The target is the medium/long-chain acyl-CoA thioesterase YigI from Bacillaceae.

Target sequence: MQEELHKLLDEVLKTADEEEVISIRQLLNGVKRKQNNLNESIIGGIFAMDKSTVDGNFTISIPITEVTHNSLKIVHGGVTATLVDTAMGTLANMMLPEGYGAVTTNLTVHYVSPGVGEELFASASIVHKGTKTMVVEGKVTNSSGKLVAHSTGSFFIFEKK

Starting minibinder: SFEERFWKAAADFAERFSKAKTEEEFQELRRDLFASFKENGFSKQNAEMLVRQHRKLFDEAQQ

All structures and binding outcomes here are computed predictions, not measurements.

## Mutant 1

The binder gets asparagine in place of Glu3 and leucine in place of Met49, which rest on target Met95 and Met94 respectively. After these mutations, it is predicted to bind more loosely. It docks differently, with Asn3 making no lasting contact and Leu49 against target Phe58. Losing both methionine contacts may be the cost.

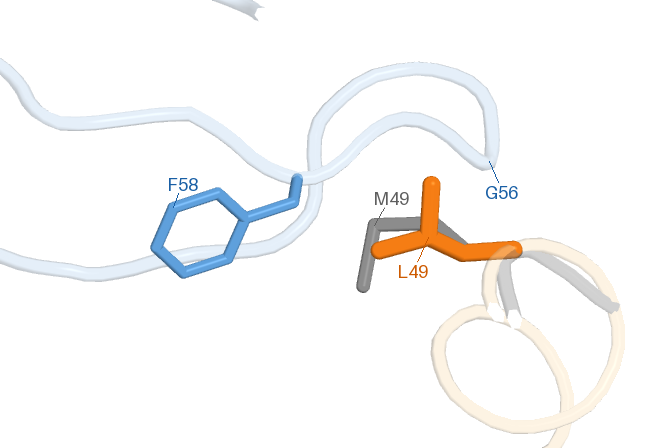
Leucine in place of Met49 near target Gly56 and Phe58, with the old binder overlaid on the new pose (old side chain gray, new orange, target blue). Dashes in these pictures mark polar contacts in a single prediction; the text follows the consensus of the predictions, so the two can differ.

## Mutant 2

Tyrosine goes in place of Phe2, which lies on target Met95, Leu96 and Pro97, and phenylalanine in place of Trp7, which covers target Thr53, Gly56, Met94 and Met95. The computed binding outlook is very negative. Tyr2 now hydrogen-bonds to the Leu96 backbone and Phe7 keeps the same partners, so the contacts explain little. The smaller ring at 7 may fill its site less well.

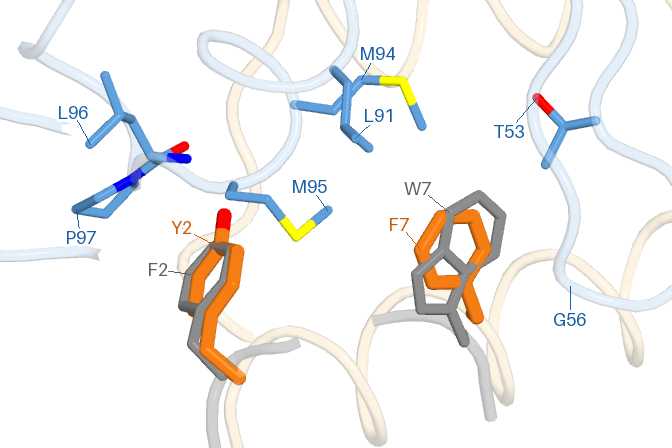
Phenylalanine in place of Trp7 and tyrosine in place of Phe2, with target Thr53, Gly56 and Met94 to Pro97.

## Mutant 3

This mutant has methionine in place of Asn46, which hydrogen-bonds to the target's Met94 backbone, and glutamate in place of Arg52, which bonds to the target's Asn37 backbone and touches Leu38. Predicted binding suffers badly. Met46 only packs on Met94, while Glu52 bonds to Asn37 but leaves Leu38. A negative charge may be unwelcome near target Glu40.

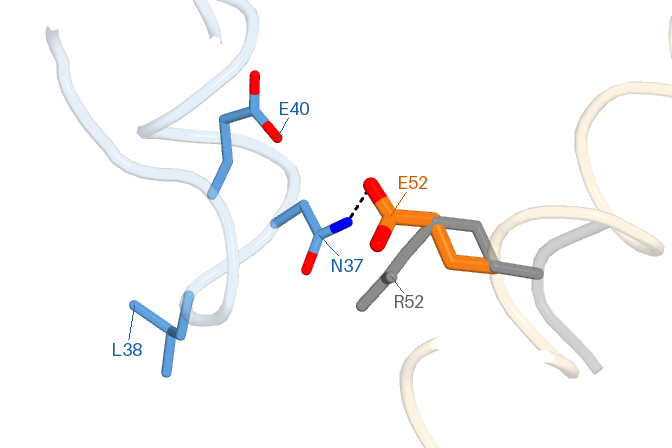
Glutamate in place of Arg52, with target Asn37, Leu38 and Glu40.

## Mutant 4

Glutamate goes in place of Gly41, whose backbone bonds to that of target Glu98, and glutamine in place of Met49, which lies on target Met94. The expected strength of binding shrinks. The pose shifts, the backbone bond disappears, and Gln49 only grazes target Lys51. Glycine may allow a loop shape that glutamate resists.

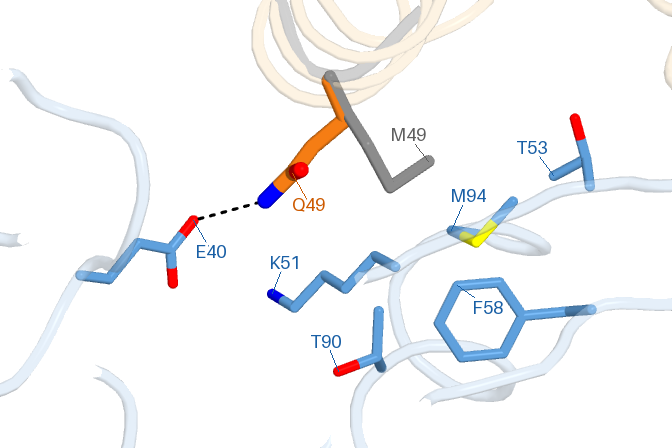
Glutamine in place of Met49, with target Lys51, Phe58 and Met94.

## Mutant 5

Isoleucine goes in place of Glu3, which touches target Met95, and arginine in place of Phe42, which brushes target Glu98. The predicted bond with the target is about as strong as in the running best, and neither mutation is kept. The binder docks differently, with Ile3 skimming target Asn37 and Asn39 and Arg42 holding nothing steadily, so this says little about the original site.

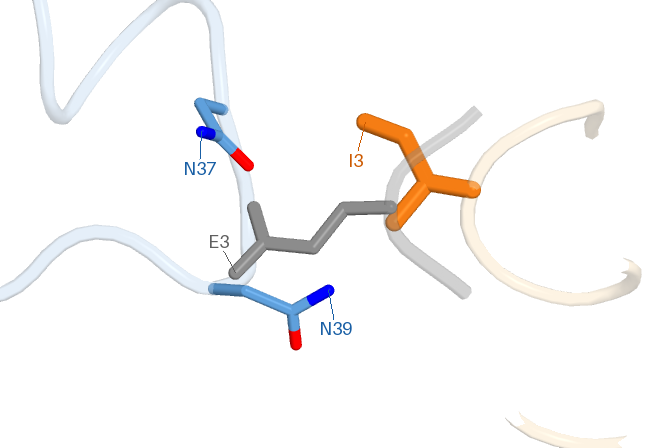
Isoleucine in place of Glu3 near target Asn37 and Asn39, with the old binder overlaid on the new pose.

## Mutant 6

The binder gets arginine in place of Phe2, from the target's Met95 to Pro97 patch, and lysine in place of Gln53, which packs on target Ser52 and Thr53 and hydrogen-bonds to the latter's side chain and backbone. It is expected to bind far more loosely. No reliable pose emerges. Arginine probably suits the greasy patch poorly, and lysine cannot both donate and accept hydrogen bonds as glutamine does.

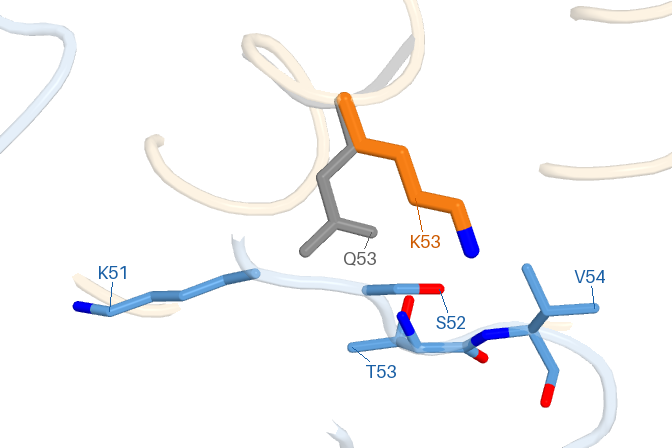
Lysine in place of Gln53, overlaid on the earlier pose, with target Lys51 to Val54.

## Mutant 7

Glutamate goes in place of Lys44, whose backbone bonds to target Glu98, and methionine in place of Leu50, which rests on target Thr53. The modelled binding outlook is neutral, so the running best stands. The pose shifts and Met50 hardly reaches Thr53. Glu44 keeps the bond despite the charge reversal, presumably because the main chain makes it.

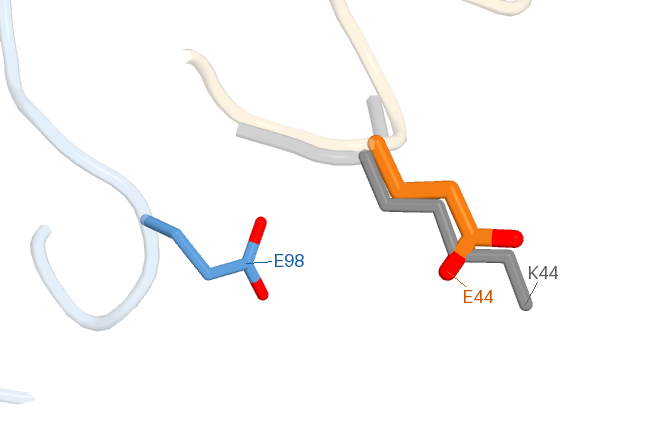
Glutamate in place of Lys44, with target Glu98.

## Mutant 8

Asparagine goes in place of Trp7, which spans target Thr53, Gly56, Met94 and Met95, and histidine in place of Phe42, at the edge of target Glu98. Predicted binding suffers severely. The binder finds no convincing pose. Since Phe42 contributes little contact, the likelier cause is replacing a broad aromatic ring with a small polar group.

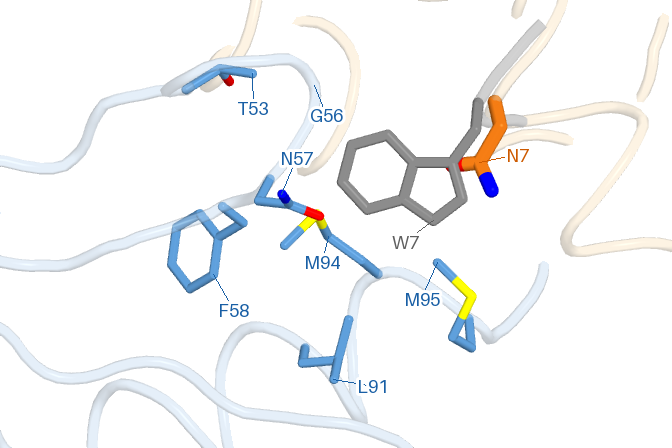
Asparagine in place of Trp7, with target Thr53, Gly56, Met94 and Met95.

## Mutant 9

This mutant has glutamine in place of Ser43, which leans on target Glu98, and arginine in place of Lys44, whose backbone bonds to the same residue. The expected strength of binding grows, making this the running best. Gln43 hydrogen-bonds to the backbone of target Asn93, Leu96, Pro97 and Tyr100, and Arg44 retains the Glu98 bond. Binder Met49 gains target Lys51 and Phe58, though Asn46 and Arg52 lose their bonds to target backbone. Glutamine's longer reach probably helps, but it is not tested alone.

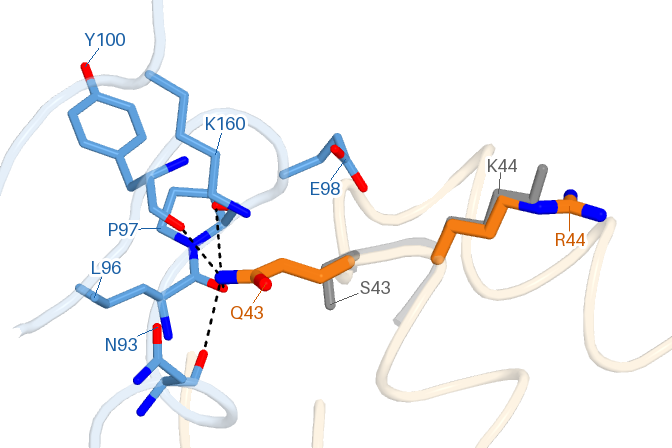
Glutamine in place of Ser43 and arginine in place of Lys44, with target Asn93, Leu96 to Glu98 and Tyr100.

## Mutant 10

Isoleucine goes in place of Phe2, on target Met95 to Pro97, and valine in place of Asn46, on target Met94. The predicted bond is weaker than in the running best. Val46 still meets Met94, but Ile2 keeps only Pro97, and binder Gln43 loses its bond to target Leu96. A branched side chain seems to cover this patch less well than a flat ring.

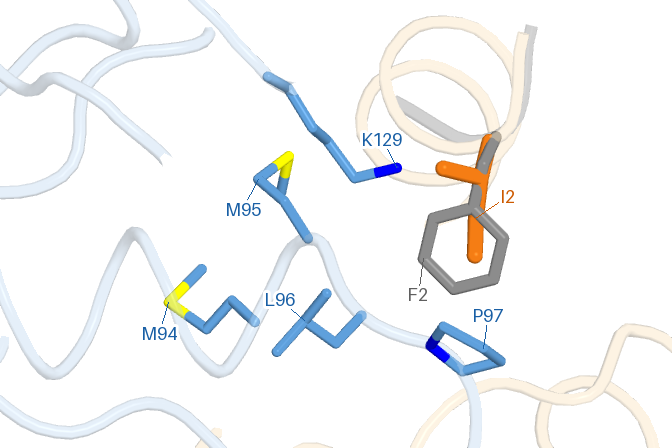
Isoleucine in place of Phe2, with target Met95, Leu96 and Pro97.

## Mutant 11

The binder gets aspartate in place of Gln45, which grazes target Asn39, Asn93 and Lys160, and glutamate in place of Lys56, which forms a salt bridge with target Asp50. It is predicted to bind more loosely. Asp45 has no stable partner and Glu56 only brushes target Leu38. The broken salt bridge is a plausible cause, though binder Met49 also leaves target Lys51 and Phe58.

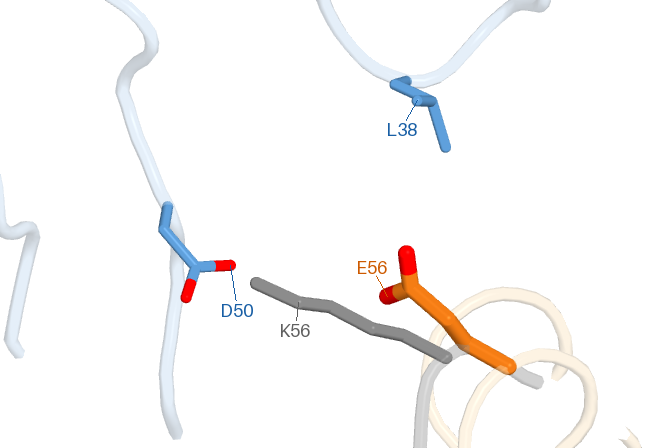
Glutamate in place of Lys56, with target Leu38 and Asp50.

## Mutant 12

Arginine goes in place of Gln43, with its network of bonds to target backbone, and lysine in place of Arg44, bonded to target Glu98. The computed binding outlook is negative. Lys44 preserves its bond, but Arg43 hydrogen-bonds only to target Asn93 and sits close to target Lys160. The thinner network and the like charges probably both hurt.

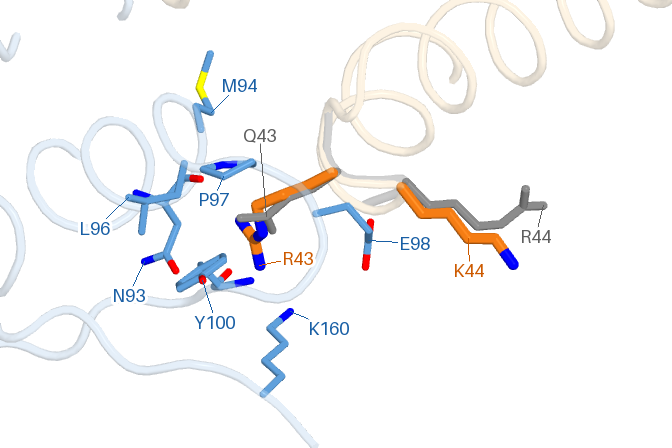
Arginine in place of Gln43 and lysine in place of Arg44, with target Asn93, Leu96, Glu98 and Lys160.

## Mutant 13

Serine goes in place of Asn46, which packs on target Met94, and alanine in place of Val51, which has no steady target contact. Predicted binding improves, and both mutations carry forward. Ser46 scarcely touches Met94, Ala51 stays off the target, and binder Gln53 gains a hydrogen bond to target Ser52. Smaller side chains may let the helix settle better, but the contacts leave this unclear.

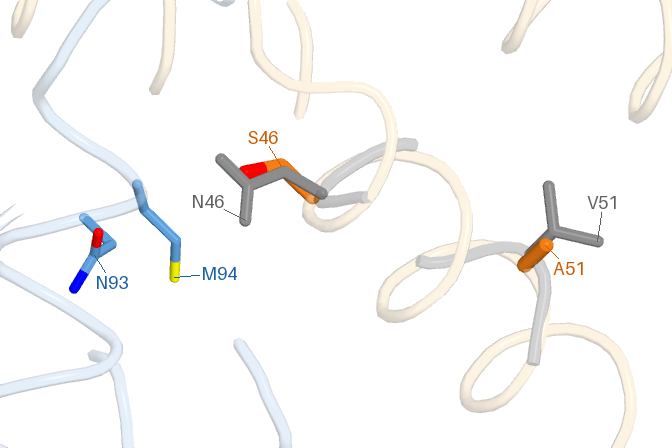
Serine in place of Asn46 and alanine in place of Val51, with target Asn93 and Met94.

## Mutant 14

This mutant has leucine in place of Phe6 and phenylalanine in place of Trp7, both of which lie over target Met94 and Met95, with Trp7 also reaching target Thr53 and Gly56. The expected strength of binding shrinks sharply. Leu6 keeps both methionines, but Phe7 holds only Met95, and binder Leu50 leaves Thr53. As in mutant 2, tryptophan's size appears to matter.

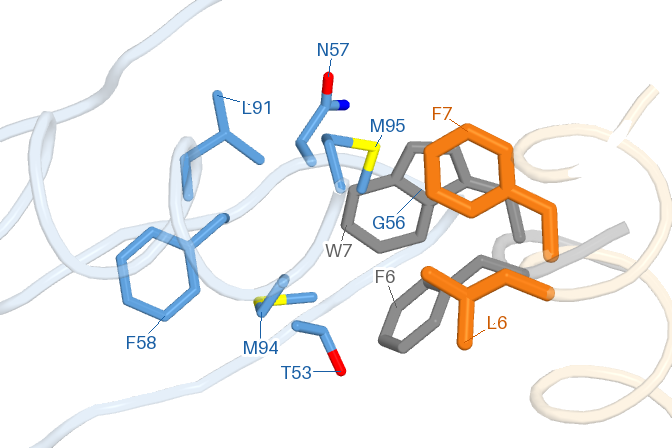
Phenylalanine in place of Trp7 and leucine in place of Phe6, with target Thr53, Gly56, Met94 and Met95.

## Mutant 15

Tyrosine goes in place of Met49, which touches target Lys51, Phe58 and Met94, and lysine in place of Arg52, which now engages target Asn37 and Leu38 and forms a salt bridge with Glu40. The predicted bond is weaker than in the running best. Tyr49 trades Phe58 for target Thr90, while Lys52 loses all three partners and nears the positive target Arg33. Arginine's reach and broad hydrogen-bonding tip probably matter beyond its charge.

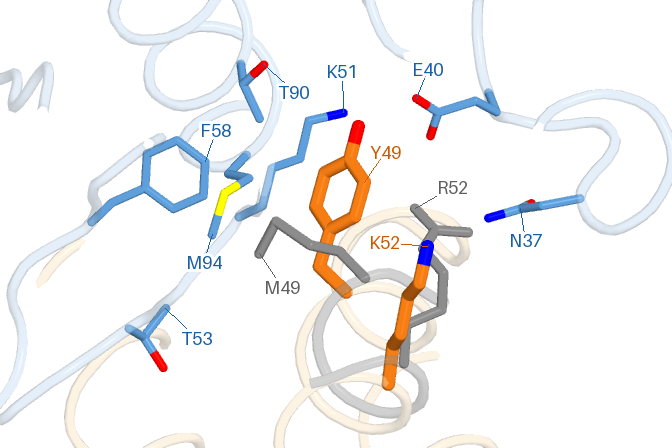
Tyrosine in place of Met49 and lysine in place of Arg52, with target Asn37, Glu40, Lys51, Phe58, Thr90 and Met94.

## Mutant 16

The binder gets isoleucine in place of Met49, on target Lys51, Phe58 and Met94, and glutamine in place of Glu60, which has no lasting target contact. It is predicted to bind tighter, and becomes the running best. Ile49 keeps only Lys51, Gln60 stays clear, and binder Trp7 leaves target Met94. The contacts do not explain the gain, and either mutation could be responsible.

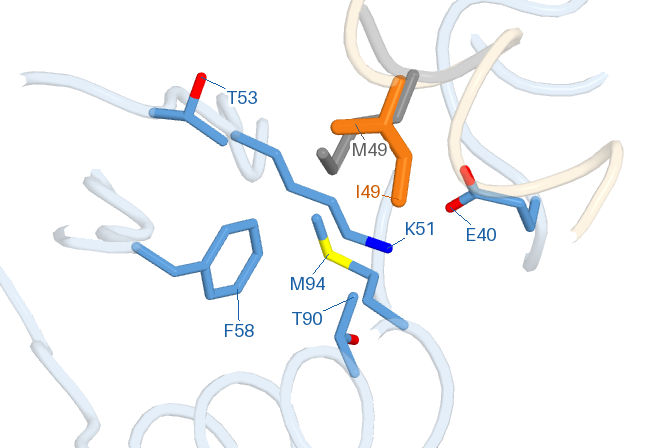
Isoleucine in place of Met49, with target Lys51, Phe58 and Met94.

## Mutant 17

Valine goes in place of Phe2, on target Met95 to Pro97, and lysine in place of Arg44, bonded to target Glu98. The modelled binding outlook is negative. Lys44 keeps the backbone bond, whereas Val2 only skims the patch, which suggests that it is too small.

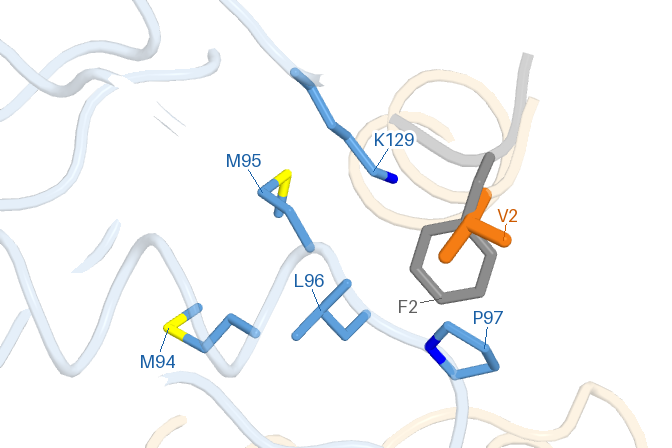
Valine in place of Phe2, with target Met95, Leu96, Pro97 and Lys129.

## What this target wants

The best design is mutant 16, predicted to bind far better than the start. It carries Gln43, Arg44, Ser46, Ile49, Ala51 and Gln60.

Final sequence: SFEERFWKAAADFAERFSKAKTEEEFQELRRDLFASFKENGFQRQSAEILARQHRKLFDQAQQ

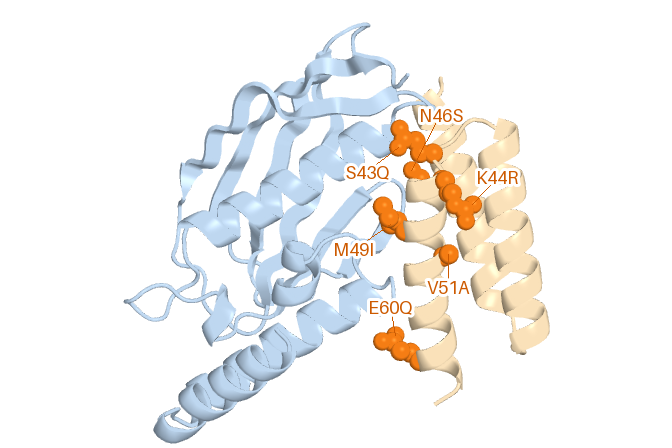
The final complex, with the target pale blue, the binder pale orange and the mutated side chains as orange spheres.

The predictions favor aromatics on the binder's first helix: Phe2 on target Met95 to Pro97, Phe6 on Met94 and Met95, and Trp7 across Thr53, Gly56, Leu91 and Met95. In the binder's loop, they favor Gly41 for its backbone bond to target Glu98 and Gln43 for bonds to the backbone of target Asn93, Leu96 and Tyr100. Binder position 44 reaches Glu98 through its main chain with every side chain tried.

On the third helix, they favor Arg52 facing target Asn37, Leu38 and Glu40, Gln53 bonding to target Thr53, and Lys56 pairing with target Asp50. Binder Ile49 and Leu50 add nonpolar packing on target Lys51 and Thr53.

The changes to avoid are smaller or more polar residues at binder positions 2 and 7, positive charge at 43 or 53, and negative charge at 41, 52 or 56. Because every mutant pairs two mutations, each of these preferences is an inference.